The target is a bacterial enoyl-CoA hydratase: MPAAKLGLGYGYGGVQQLVGLVGSAWASEILFSARRLSHDEALAIGLVNRVVPVADLEATVKELAGTIAANAPLTVTACKAAIREARKDPAQRDLERVSRLVEACFRSEDYKEGQAAFMAKRPARFQGR

The starting design is an 83-residue minibinder: SDSMPLPIGGDGEFVEIDFLDLIAVPSPGDGAVLALKPSENKITKEVLDLIVEFTKDYKKAYEAKSKEKAKEAYKKLLEKLNS

Folding the sequences together gives this model.
Amino acid sequence: MPAAKLGLGYGYGGVQQLVGLVGSAWASEILFSARRLSHDEALAIGLVNRVVPVADLEATVKELAGTIAANAPLTVTACKAAIREARKDPAQRDLERVSRLVEACFRSEDYKEGQAAFMAKRPARFQGR
Amino acid sequence: SDSMPLPIGGDGEFVEIDFLDLIAVPSPGDGAVLALKPSENKITKEVLDLIVEFTKDYKKAYEAKSKEKAKEAYKKLLEKLNS
Repeated sequence: MPAAKLGLGYGYGGVQQLVGLVGSAWASEILFSARRLSHDEALAIGLVNRVVPVADLEATVKELAGTIAANAPLTVTACKAAIREARKDPAQRDLERVSRLVEACFRSEDYKEGQAAFMAKRPARFQGR
Repeated sequence: SDSMPLPIGGDGEFVEIDFLDLIAVPSPGDGAVLALKPSENKITKEVLDLIVEFTKDYKKAYEAKSKEKAKEAYKKLLEKLNS
């Protein structure tokens, strides 16, 4: 049951995450009304990336996961870390860690492989190092 | 907990899932939603393969209308991620 219908308050962290995803206007409507959204609303406002028929769910997930798995793991890791820090309040961000992860990408064997594969018009074969 | 459930659809929502980089679950009305949510887990092919297998188990639990099977699928995923 939504908190507004119980007279309960949400913690700041949860509200902060929602505002970051959908903005304050949609966060206000969601939290004040305590209503549930349709799939189309959730997609339109940025709560979810895609809505697909249930019959297509497994194939869609496999395709997306496969696409991510084919990319450079160090790069995906660095991007993930940066996205996680960007969601925090500025004083709590560990930007030095993000910089180290980005630097690791520039120094990696995978970066050399990515460049070589691009020039040769072949798929890259990444090893996470 | 600081997690906030996705306010999507009507009755029949299942177990809240917080620790996946990719959330792909059935929802009411014959739809399914996919969301990318960065977790603390390392993103590797092995982790992504575990998420694909979880999606299959969760969909089966949803089709069976069994929150207990959905919880079991999630616990199995967490055990594998921690091994």

The binder pairs a strand with the target's N49–V52 strand and covers the helical face from L57 to A69. Its loops reach the target's R36, H39, K80 and R84. All structures and outcomes here are computed, with no affinity measurements behind them. Replacements name binder residues, and each design is made from, and compared with, the best design so far.

What follows from G29N and E40W, when G29 grazes the target's H39 and E40 forms a salt bridge with its R84? The pair is predicted to be strongly deleterious, and no reliable pose emerges. Tryptophan cannot supply the charge, and the loop may need glycine's flexibility, but either could be responsible.

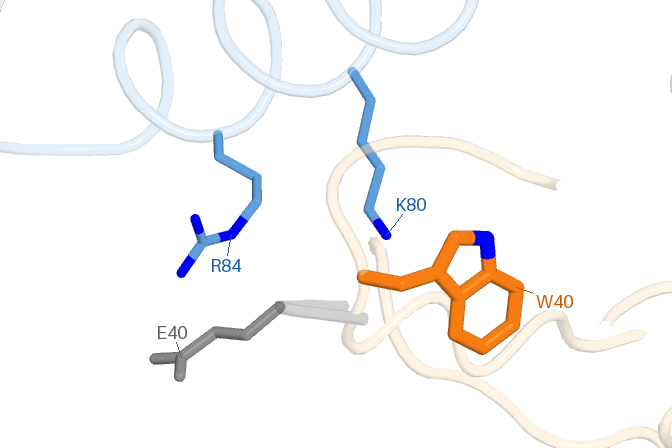
E40W laid onto the earlier pose near target K80 and R84, with the old side chain gray, the new one orange and target residues blue. Each close-up shows one of several predicted models, with close polar atoms joined by dashes; the text follows the consensus of the predictions, so the two can differ.

How do P28D and L34I fare? P28's backbone hydrogen-bonds to target H39, while L34 pairs with target N49 and R50 and lies against L57, T60 and V61. Together they are expected to enhance affinity, and both carry forward. D28 now rests against H39, and I34 keeps the pairing but leaves V61. Isoleucine's preference for strands may help, though its share is not isolated.

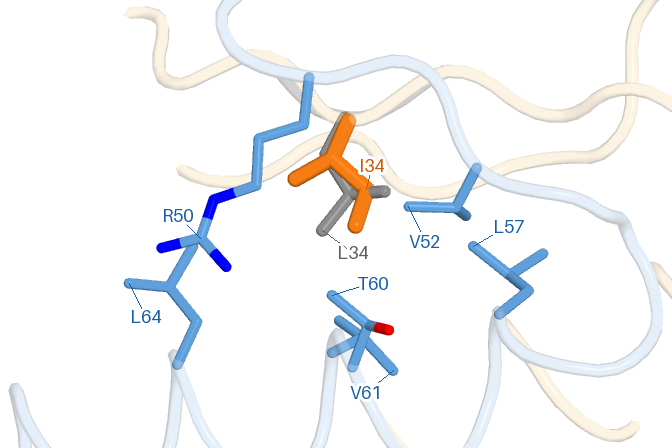
L34I among target R50, V52, L57, T60, V61 and L64.

G29 skims target V54, and A32 pairs with target V52 while touching V54 and L57. What do G29A and A32L do? A large drop in affinity is expected, with no dependable pose. Leucine may crowd the strand, or the loop may again miss its glycine.

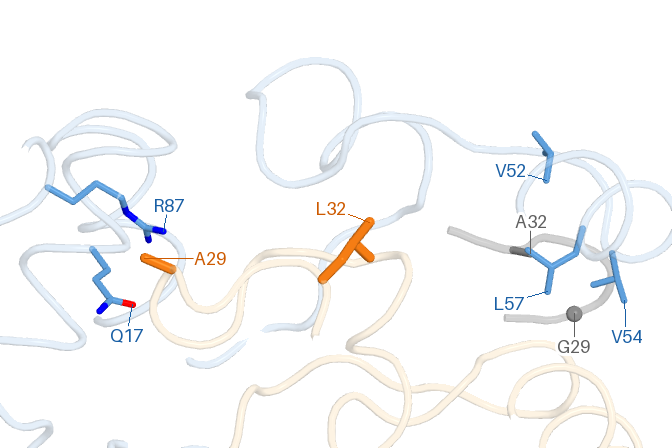
A32L and G29A laid onto the earlier pose, with target V52, V54 and L57.

What about E13K and V33D, given that E13 forms a salt bridge with target R36 and V33 contacts target H39 and V48? This design is predicted to be highly deleterious. The binder shifts, K13's backbone bonds to target V54, and D33 has no stable contact. Reversing a charge beside arginine and putting aspartate against a nonpolar residue are both plausible causes.

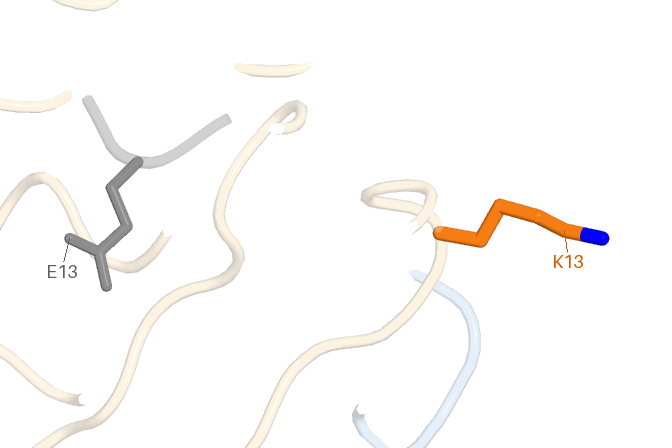
E13K, with the old binder laid onto the new pose and no target residue near enough to draw.

Where do D2N, D28P and G31E lead? D2 meets target G13 and G14, D28 leans on target H39, and G31 only brushes H39, V52 and V54. The combination is predicted to be beneficial and becomes the best design so far. N2 keeps the old contacts, the restored P28 just grazes H39, and E31 lies against target H39 and V51. Filling space that glycine left empty may explain the gain.

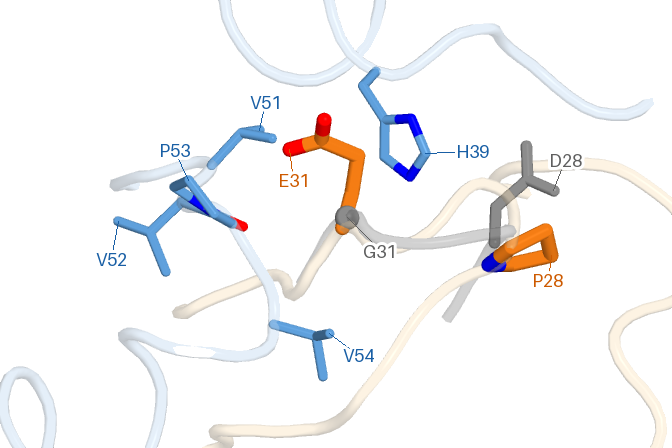
G31E and D28P beside target H39 and V51–V54.

P7 contacts target I30 and L47 and bonds to the backbone of L37, while K59 forms a salt bridge with target E58. How do P7E and K59Q compare? They are expected to reduce affinity sharply. E7 keeps the backbone bond and gains a salt bridge with target R36, while Q59 turns to target V54. The new bridge apparently cannot repay the loss of nonpolar contact and the E58 pairing.

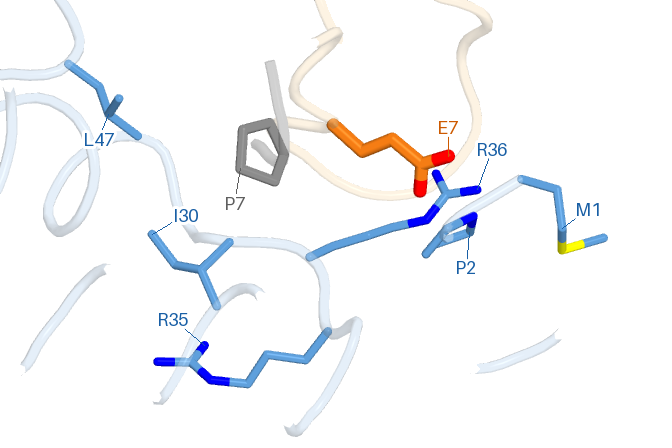
P7E near target I30, R35, R36 and L47.

What comes of E31V, P38G and N41E? E31 touches target H39 and V51, P38 sits against target K80, I83 and R84, and N41's backbone bonds to K80. The predicted effect is severely deleterious, leaving no trustworthy pose. Trading proline for glycine may loosen the loop, though the three replacements cannot be separated here.

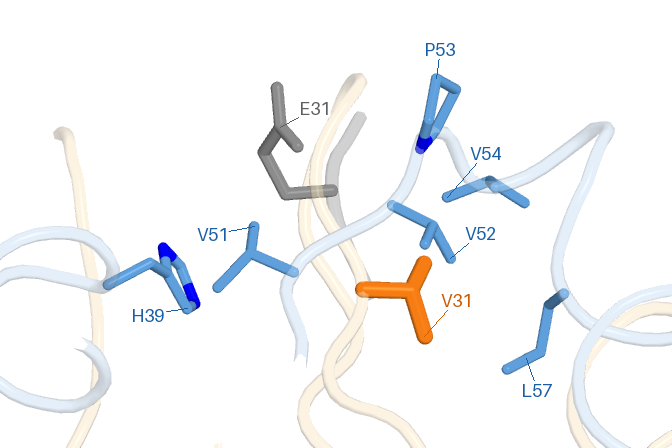
E31V with target H39, V51–V54 and L57.

Consider P26I, E31S and K42E: P26 rests on target V54 and L57, E31 on target H39 and V51, and K42 scarcely reaches target K80. What is the effect? Affinity is expected to fall. I26 holds no lasting contact, S31 only skims its neighbors, and E42 remains marginal. Thinner packing at 26 and 31 is a likely cause.

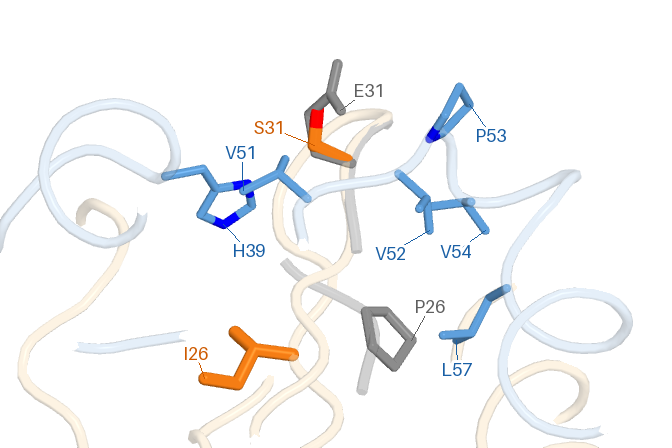
E31S and P26I near target H39, V51, V54 and L57.

What happens with L22I and I43L, where L22 contacts target V61 and A65, and I43 contacts target I68, V76 and K80? The two are predicted to be beneficial and join the best design so far. I22 moves onto target L64, and L43 keeps I68 and V76. Binder I34 and L36 also pick up target V61 and L64, respectively, suggesting that the altered branching fits this nonpolar face better.

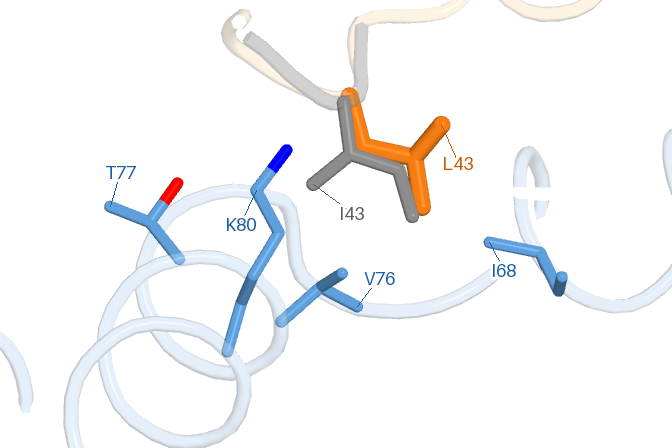
I43L among target I68, V76, T77 and K80.

G10's backbone bonds to target R36, and A32 still pairs with target V52 beside V54 and L57. What do G10Q and A32L bring? They are expected to reduce affinity greatly. Q10 loses the bond and L32 adds no new partner, while binder D21 loses its salt bridge with target K80. The loop may need glycine, or extra bulk at 32 may displace the binder.

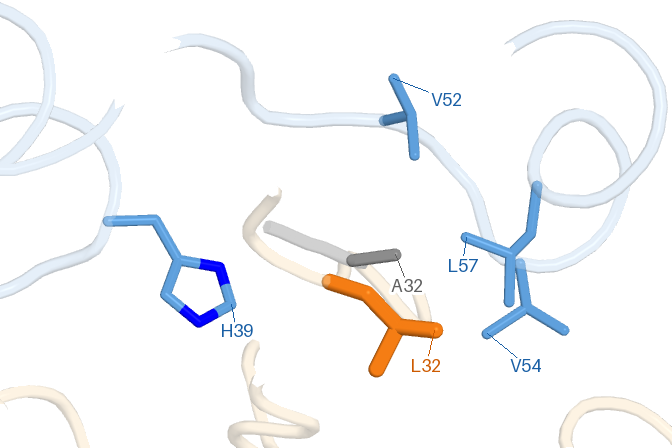
A32L beside target H39, V52, V54 and L57.

How does a design with E31R, K37A and L48M do? E31 lies on target H39 and V51, K37 hardly meets target R87, and L48 covers target A65, I68 and A69. It is predicted to be deleterious. R31 and A37 keep the same partners, but M48 leaves A69, and binder V52 leaves target K62. Poorer helix packing may contribute, as may the charge reversal.

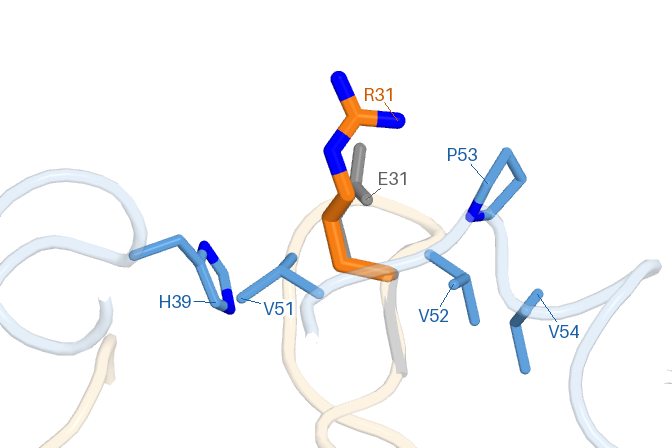
E31R near target H39 and V51–V54.

M4 nestles against target Y10 and G14, and P26 against target V54 and L57. What results from M4A and P26R? A steep loss of affinity is expected. Neither new residue stays in contact with the target. Alanine is probably too short, and arginine a poor substitute for proline's compact, nonpolar ring.

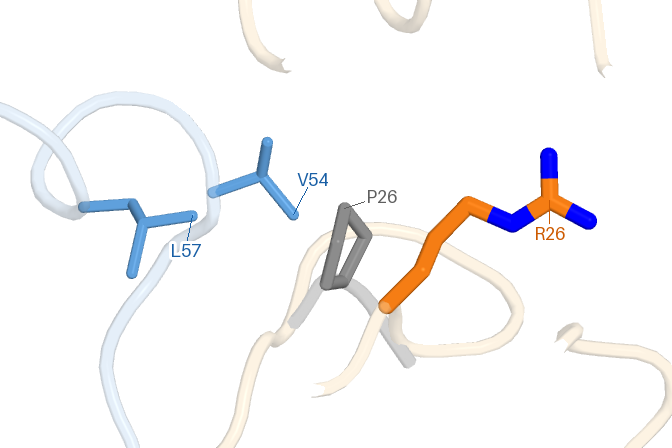
P26R with target V54 and L57.

What if E31G and L43I restore the starting residues, where E31 touches target H39 and V51, and L43 touches target I68 and V76? The reversal is predicted to be deleterious. G31 makes only glancing contacts, although I43 regains target K80. This supports at least one of the earlier replacements without showing which.

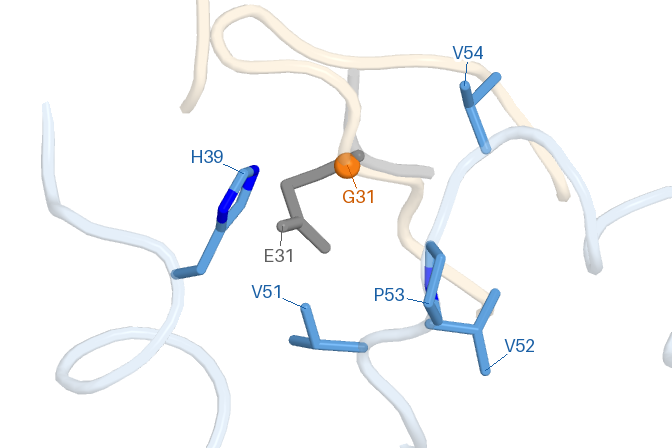
E31G beside target H39 and V51–V54.

And D11E with E31V, given that D11 is barely within reach of target R36 and E31 contacts target H39 and V51? The pair is predicted to be neutral and is not carried forward. E11 has no persistent contact, while V31 keeps both partners. Packing thus seems to matter more than negative charge at 31, and the earlier loss of pose with E31V more likely reflects P38G or N41E.

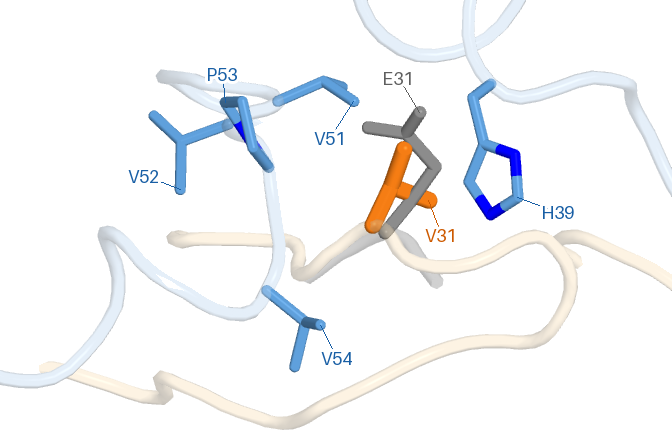
E31V against target H39 and V51–V54.

I34 pairs with target N49 and R50 and contacts L57, T60 and V61, while S39 bonds to target K80 through both backbone and side chain. What do I34L and S39Q change? They are expected to reduce affinity. L34 keeps the pairing but trades L57 and T60 for target L64, and Q39 retains only the backbone bond. Either change could account for the decline.

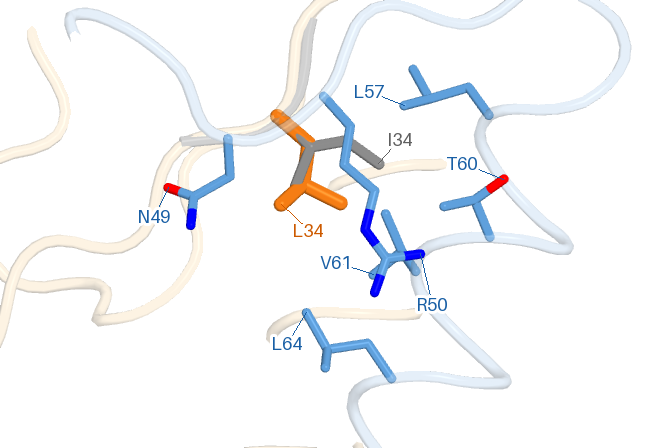
I34L among target N49, R50, L57, T60, V61 and L64.

How do I8M, P28D and A32V turn out? I8 bonds to target R36 through its backbone and contacts H39, A42 and L47, P28 grazes H39, and A32 meets target V52, V54 and L57. The set is predicted to be markedly deleterious. M8 touches only target A42 and V48, D28 loses contact, and V32 keeps alanine's partners. Binder G9 also loses its backbone bond to target L37, suggesting that the loop is unseated, though bulk at 32 may contribute.

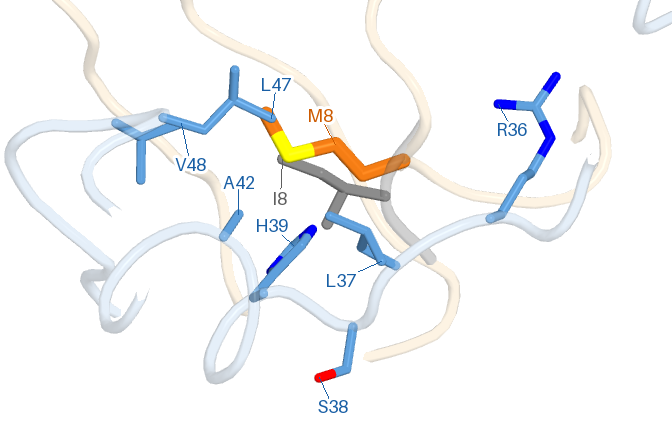
I8M near target R36, L37, H39, A42, L47 and V48.

The best design overall is the one that introduced L22I and I43L. It also carries D2N, G31E and L34I, and is predicted to bind far better than the start.

Its sequence is: SNSMPLPIGGDGEFVEIDFLDIIAVPSPGDEAVIALKPSENKLTKEVLDLIVEFTKDYKKAYEAKSKEKAKEAYKKLLEKLNS

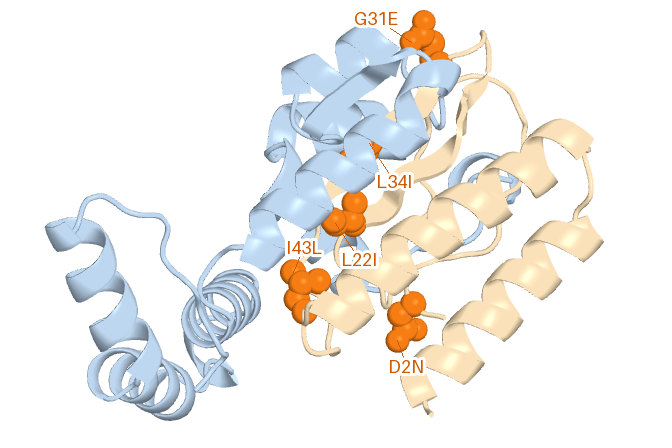
The final complex, with the target pale blue, the binder pale orange and side chains that differ from the start as orange spheres.

The predictions favor a binder whose backbone at 32 and 34 pairs with the target's N49–V52 strand, with branched nonpolar residues at 22, 34, 43 and 48 covering the target's helices from L57 to V76. Binder position 31 appears to want a side chain against target H39 and V51, with glutamate and valine both serving. Binder M4, P7, I8 and P26 supply further nonpolar contact. Around the edge, the favored design pairs binder D21, E40 and K59 with target K80, R84 and E58, respectively, and keeps S39 and P38 beside K80.

The predictions disfavor designs that enlarge binder A32, replace the glycines at 10 or 29 or the prolines at 7, 26 or 38, or put charge on V33. Since replacements always came in groups, these preferences remain inferences about individual positions.